The target was a DUF1617 family protein from Bacillaceae.

Target sequence: MNVSIKHAYLGQVTSLLFDLALKGKESRHRTRFIKLLTERSQDVEEQRKALAEEHAEKDSDGKPAVENEKYVIVDQQAFHDDYEELLNESFVIDGGDHQEMLKTIKRVLDECDKNFSGQEAVVYDYICEQFEGGDE

Starting nanobody (VHH), numbered sequentially along the chain: EVQLVESGGGLVQPGGSLRLSCAASGYTSNIDWMGWYRQAPGKGREFVAAIDSGEYLFYADSVKGRFTISRDNSKNTVYLQMNSLRAEDTAVYYCAARYPEFPRLNYWGQGTQVTVSS

Predicted complex (target, then binder):
Amino acid sequence: MNVSIKHAYLGQVTSLLFDLALKGKESRHRTRFIKLLTERSQDVEEQRKALAEEHAEKDSDGKPAVENEKYVIVDQQAFHDDYEELLNESFVIDGGDHQEMLKTIKRVLDECDKNFSGQEAVVYDYICEQFEGGDE
Amino acid sequence: EVQLVESGGGLVQPGGSLRLSCAASGYTSNIDWMGWYRQAPGKGREFVAAIDSGEYLFYADSVKGRFTISRDNSKNTVYLQMNSLRAEDTAVYYCAARYPEFPRLNYWGQGTQVTVSS
């Protein structure tokens, strides 16, 4: 089973799974899965910081200009184009040692009785679709 | 879904100041970008300023140095401090928000009128 999750969805998928009331093996496997998502999210954030620094306005000394301890971005569209590309890239979780965990998460999602609406429903539908395509 | 409510618009003389606020409510947990656009009569909407979840700041060239964007501690309200206002700043100012899942889709507020006139 292979599961592919766009970087754009890592935060919301993490929050959705974190809020599920689970016990035993389901809770342990949900926690392992969230750890993988969180570790990838940290890497994505580092890449976003590098893009921001690349696009940051520079002061007279050639260092990033700062307003209230925040970088000021020169070309909003260029930064967003690069960031959108990063957000559309995916984190791929292959089976192997993760196979049983991934099967547990799929079952948790399939048997979930929580009602989702609005944006949460979009996120729920998205993550369910990623597990449907990963059946091996 | 997010709801955005702008406030702080009004009539001001050239050289004056206004502070706009945009409060987000509803589904706010993953908004990664909030900002301001404006639309003058007979013109399209143009970007003004924004702040993202990593707290990076974006300004249109026409407002840089005069406008300052900031966010409150809850991160659900953004402010636009507008100083040294000019007649060409007259417009309806719209708050916008984005989610990372749809990085090109703006969710809009209702707008607040800013009029700079002697």

Every structure and change in binding described here was predicted by computation, and none was observed in an experiment.

## Candidate 1: E101R

We began in the nanobody's CDR3 loop, where Glu101 rested against the target's Tyr9. Reversing its charge with E101R was predicted to impair binding. The candidate could not be placed reliably on the target, so no new contacts were available to explain the loss. The starting design remained the parent sequence.

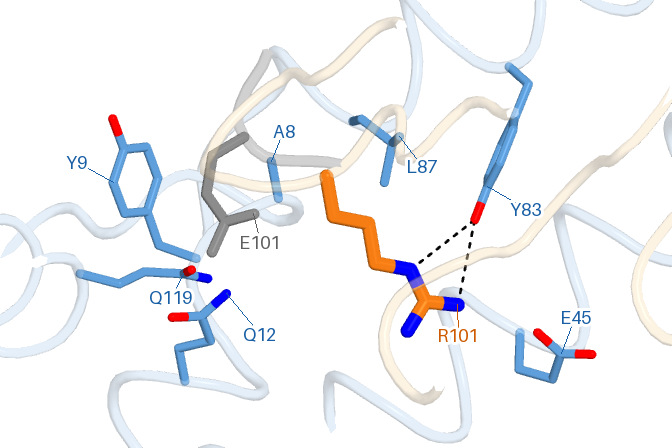
E101R is shown near target Ala8, Tyr9 and Gln12, with the old side chain in gray, the new one in orange and target residues in blue. These views use one predicted model apiece and draw its polar contacts as dashes; the text follows the consensus of the predictions, so the two can differ.

## Candidate 2: L57D

In CDR2, Leu57 lay against the target's Glu67, Lys70 and Val72, while its backbone hydrogen-bonded to the backbone of target Tyr71 and Ile73. With L57D, predicted binding was much weaker, and no dependable complex emerged. A short, charged aspartate was probably a poor substitute for leucine against valine and the hydrocarbon parts of the other target side chains.

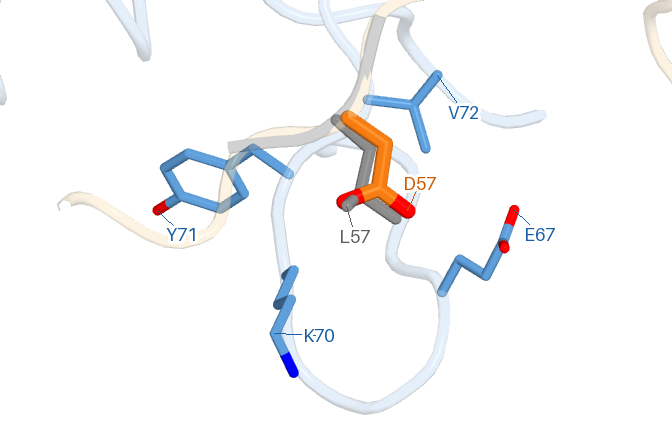
L57D is overlaid on the parent's pose, beside target Glu67, Lys70, Tyr71 and Val72.

## Candidate 3: E101G

The mutation E101G removed the CDR3 side chain that had touched target Tyr9. It was predicted to improve binding greatly, and this candidate became the parent sequence.

Gly101 itself only grazed target Ala8, Tyr9 and Gln12, but contacts shifted around it. The binder's Asn30 gained a hydrogen bond to target Ser15, its Asp32 a salt bridge to Arg48, and its Tyr99 a contact with Gln119. Meanwhile, binder Tyr27 let go of target Gln12, and binder Phe47 of Gln76. Less bulk, or glycine's backbone freedom, may have let the loops settle into a better fit.

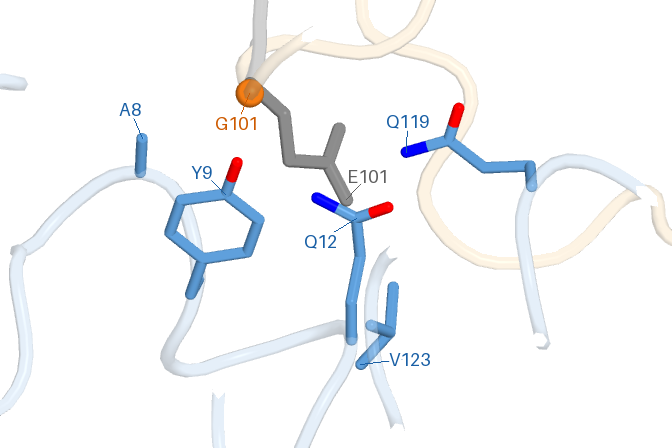
E101G is shown with target Ala8, Tyr9, Gln12 and Gln119.

## Candidate 4: Y27E

In CDR1, Tyr27 now sat against the target's Gln119 and Glu120. Y27E was predicted to impair binding severely, leaving no trustworthy bound arrangement. The mutation plausibly did harm both by removing a broad aromatic surface and by bringing a negative charge near target Glu120.

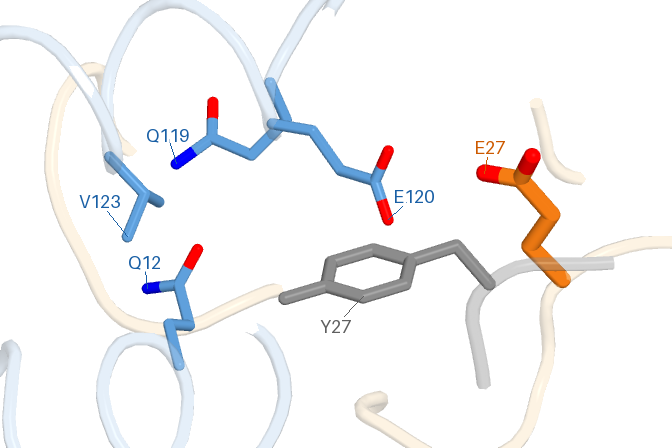
Y27E appears beside target Gln12, Gln119, Glu120 and Val123.

## Candidate 5: G101F

G101F put a large ring where the binder's glycine had only brushed target Ala8, Tyr9 and Gln12. Predicted binding became much weaker, and the complex could not be modelled with confidence. Since glutamate, arginine and phenylalanine all fared worse than glycine despite their different chemistry, the likely constraint was space or loop shape.

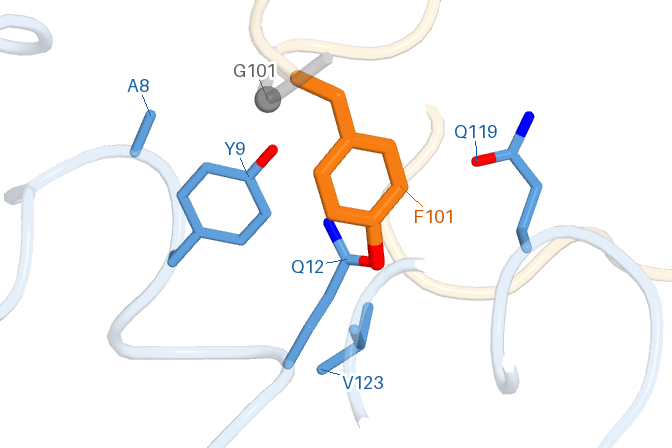
G101F is drawn among target Ala8, Tyr9, Gln12 and Val123.

## Candidate 6: F58E

Back in CDR2, Phe58 nestled against the target's Ile73, Gln76, Phe79 and His80. F58E was predicted to impair binding sharply, and the candidate had no reliable position on the target. Glutamate would presumably pay a high price for shedding water on this largely nonpolar patch.

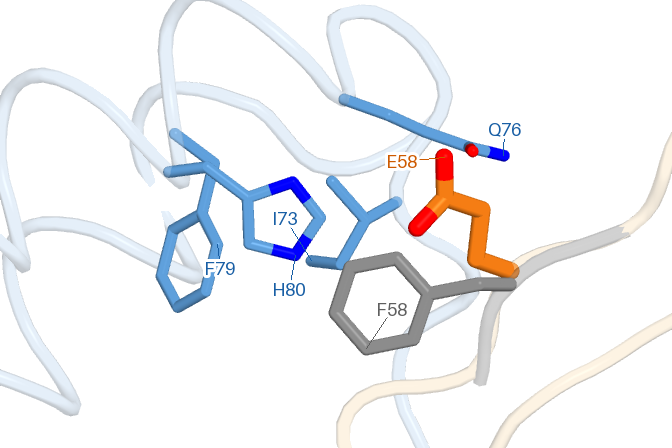
F58E is superimposed on the parent's pose, with target Ile73, Gln76, Phe79 and His80.

## Candidate 7: D52N

Asp52 in CDR2 formed a salt bridge with target Arg48, and D52N removed its charge while preserving its size. Predicted binding was stronger, so the mutation joined E101G in the parent sequence.

Asn52 made a hydrogen bond involving the backbone with target Lys70. Binder Asp32 traded its salt bridge to Arg48 for packing and a hydrogen bond with target Tyr83, and binder Glu55 came against Arg48. The binder's Ser53 lost its hydrogen bond to Arg48, and its Tyr56 lost contact with target Tyr71. The benefit may have come from this wider rearrangement more than from any single bond.

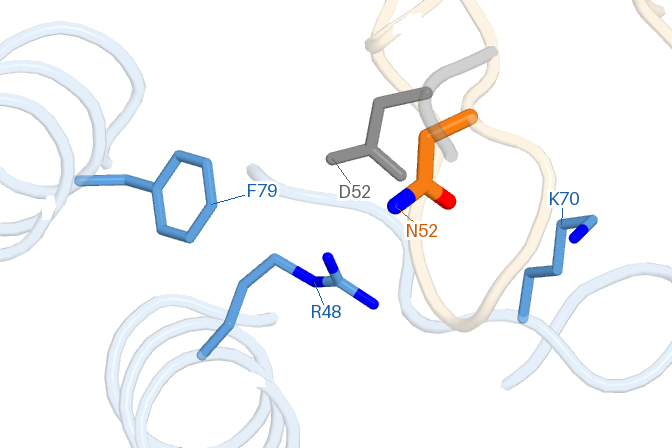
D52N is shown with target Arg48, Lys70 and Phe79.

## Candidate 8: Y56E

Tyr56, also in CDR2, leaned on the target's Arg48, Ala52, Ile73 and Phe79. Y56E was predicted to improve binding and was carried forward with E101G and D52N.

Glu56 formed a salt bridge with target Arg48 and still touched Ala52 and Ile73. The binder's Glu55, Phe58 and Tyr59 gained contacts with target Lys70, Phe79 and Val72, respectively. In exchange, binder Asn52 and Gly54 lost their backbone hydrogen bonds with Lys70, and binder Asp32 its packing against Tyr83. Taken with D52N, this suggested that position 56 was a better place than 52 from which to offer the arginine a negative charge.

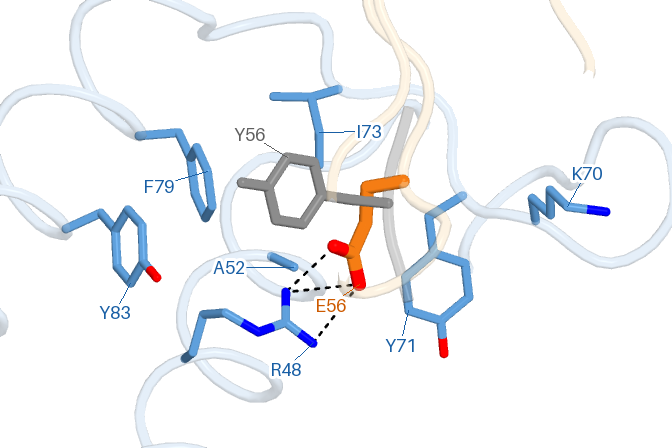
Y56E appears among target Arg48, Ala52, Ile73 and Phe79.

## Candidate 9: P100L

In CDR3, Pro100 touched target Ala8 and made a backbone hydrogen bond to Gln12. With P100L, predicted binding was weaker. Leucine kept those interactions and also reached target Tyr83 and Leu87, but hydrogen bonds were lost between binder Asn30 and target Ser15, and between binder Phe102 and target Tyr9. Proline's rigid ring may have held a loop shape worth more than the added packing.

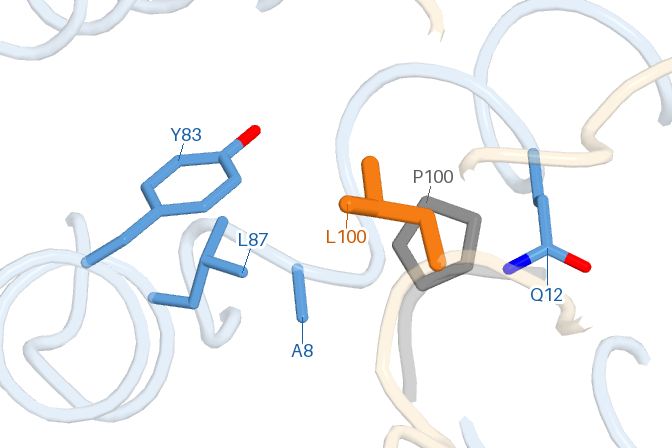
P100L is shown beside target Ala8, Gln12, Tyr83 and Leu87.

## Candidate 10: N30I

Asn30 in CDR1 lay against target Gly11 and Gln12 and hydrogen-bonded to Ser15. N30I was predicted to impair binding greatly. Isoleucine retained only the contact with Gln12. Its branched, nonpolar side chain could not replace the amide's hydrogen bond, which probably accounted for part of the loss.

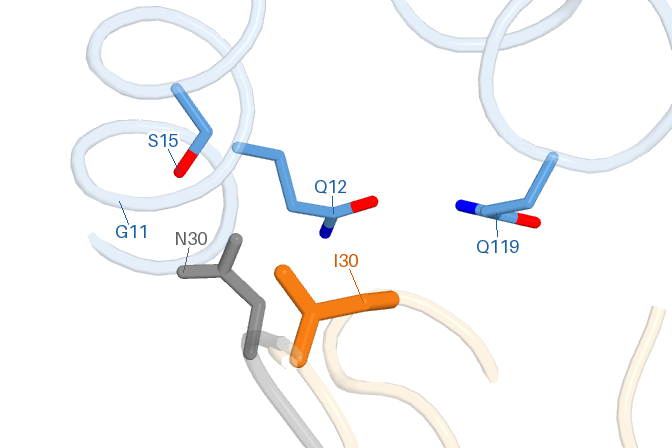
N30I is drawn with target Gly11, Gln12 and Ser15.

## Candidate 11: L57E

L57E replaced the CDR2 leucine that still covered target Glu67, Lys70 and Val72 and paired its backbone with Tyr71 and Ile73. Predicted binding was far weaker.

Glutamate did form a salt bridge with target Lys70, but the backbone pairing and the contacts with Glu67 and Val72 disappeared. Binder Ile51 also parted from Lys70, and binder Tyr59 from Glu67. The new charge pair apparently could not make up for loosening this whole stretch.

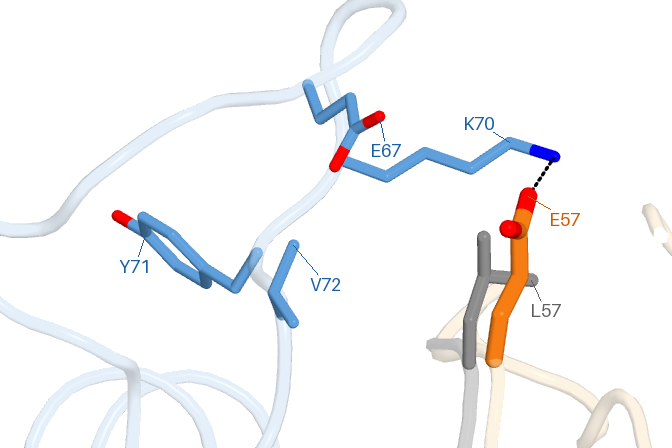
L57E appears next to target Glu67, Lys70, Tyr71 and Val72.

## Candidate 12: Y107F

Tyr107 in CDR3 hydrogen-bonded to target Gln119, and Y107F removed its hydroxyl group. Predicted binding was essentially unchanged, and the parent sequence kept its tyrosine. Phenylalanine made only glancing contact with Gln119, suggesting that the hydrogen bond contributed little, perhaps because water could serve as well.

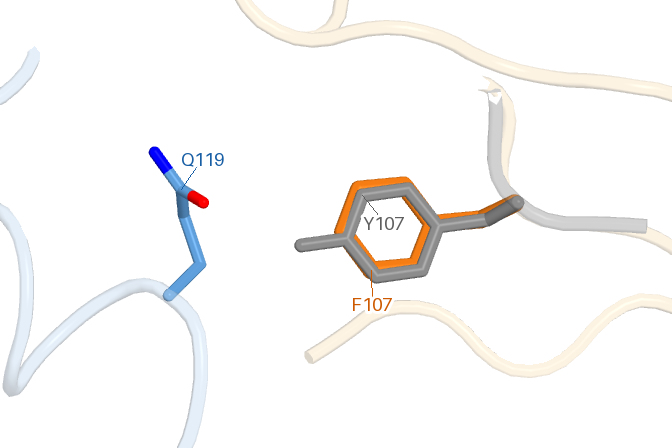
Y107F is shown with target Gln119.

## Candidate 13: F58A

F58A trimmed away the CDR2 ring that rested on target Ile73, Gln76 and Phe79. The mutation was predicted to impair binding severely.

Alanine still touched Ile73 and Gln76 but no longer reached Phe79. The binder's Phe47 met target Gln76, and its Gly54 and Glu55 gained backbone hydrogen bonds with Lys70 and Tyr71. However, binder Glu55 and Tyr59 lost packing against Lys70 and Val72, and binder Asn30 its bond to Ser15. With both alanine and glutamate faring badly, the large nonpolar ring itself seemed to matter.

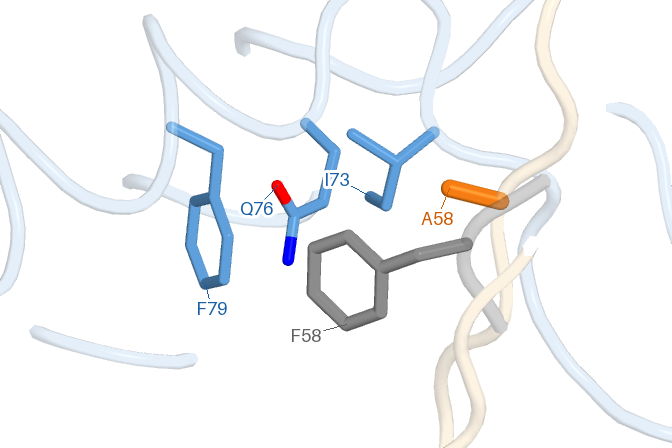
F58A is drawn beside target Ile73, Gln76 and Phe79.

## Candidate 14: P100V

P100V put a branched side chain in place of the CDR3 proline, which contacted target Ala8 and bonded through its backbone to Gln12. Predicted binding weakened. Valine preserved these contacts and added target Leu87. Binder Phe102 now packed against target Tyr9 but lost its backbone hydrogen bond there, and binder Asn30 again released Ser15. As with leucine, extra nonpolar contact seemed to come at the expense of nearby hydrogen bonds.

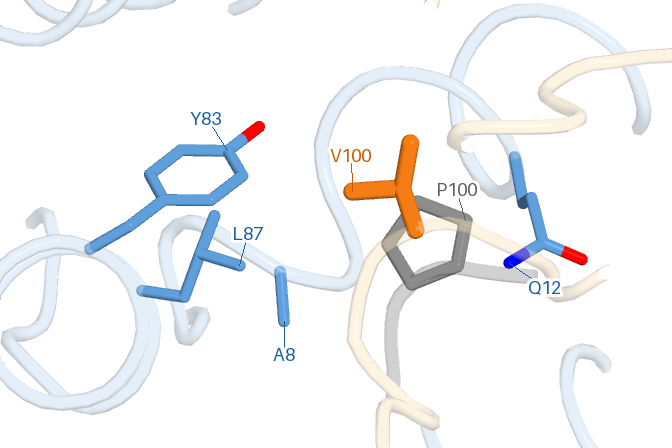
P100V appears with target Ala8, Gln12, Tyr83 and Leu87.

## Candidate 15: L57R

L57R brought a positive charge to the CDR2 site where leucine met target Glu67, Lys70 and Val72 and paired with the backbone of Tyr71 and Ile73. It was predicted to impair binding greatly, and no convincing complex was obtained. Charges of either sign had now fared poorly here, pointing to a need for leucine's nonpolar shape.

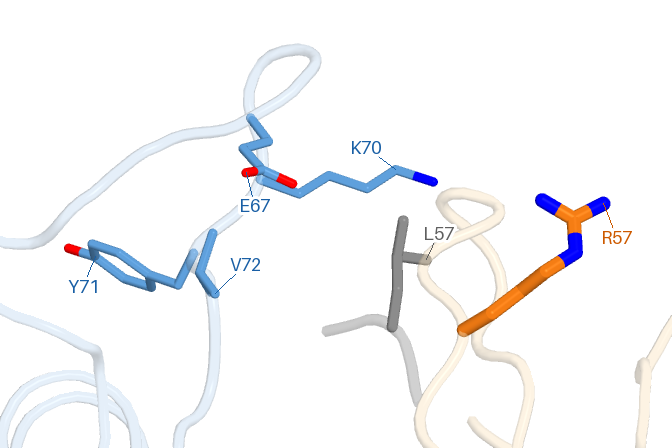
L57R is shown among target Glu67, Lys70, Tyr71 and Val72.

## Candidate 16: P100N

P100N substituted a polar amide for the binder proline that touched target Ala8 and hydrogen-bonded to Gln12. Predicted binding was weaker. Asparagine merely skimmed target Ala8, Tyr83 and Leu87, and the backbone bond to Gln12 was gone. Polar and nonpolar replacements alike had fallen short, consistent with proline helping to shape the loop.

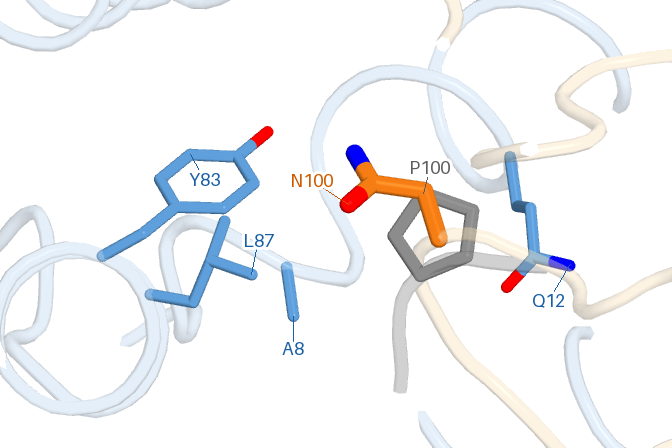
P100N is drawn near target Ala8, Gln12, Tyr83 and Leu87.

## The resulting design and what the predictions favored

The best design was candidate 8, carrying D52N, Y56E and E101G. Its predicted binding was much stronger than that of the starting nanobody, and its interface was modelled with confidence.

Final sequence: EVQLVESGGGLVQPGGSLRLSCAASGYTSNIDWMGWYRQAPGKGREFVAAINSGEELFYADSVKGRFTISRDNSKNTVYLQMNSLRAEDTAVYYCAARYPGFPRLNYWGQGTQVTVSS

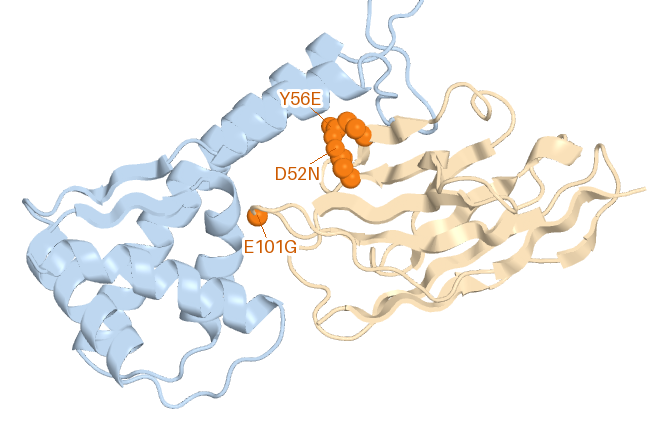
The whole final complex is shown with the target in pale blue, the binder in pale orange and the mutations D52N, Y56E and E101G as orange spheres.

In CDR2, the predictions favored a nonpolar core with polar partners around it. Binder Leu57 lay against target Glu67, Lys70 and Val72 while pairing with the target's backbone, and the ring of binder Phe58 covered Ile73, Gln76 and Phe79. Neutral asparagine was preferred to aspartate at binder position 52, and glutamate at 56 suited target Arg48. Binder Glu55 and Tyr59 engaged target Lys70 and Glu67, although neither was mutated.

In CDR3, the predictions favored rigid proline at 100 followed by tiny glycine at 101, close to target Ala8 and Gln12, while the hydroxyl of binder Tyr107 appeared dispensable. The binder's Phe102, against target Lys6, Ala8, Leu87 and Asn88, and its Arg104, paired with Glu84, went untested. In CDR1, the preferred residues were aromatic Tyr27 against target Gln119 and small, polar Asn30 within reach of target Ser15.

The changes to avoid in the binder, according to these predictions, were a charge at 57, loss of the ring at 58, glutamate at 27, isoleucine at 30, replacement of proline at 100 and bulk at 101. An added salt bridge or extra packing was no guarantee of stronger predicted binding, and had to be weighed against what the rest of the interface gave up.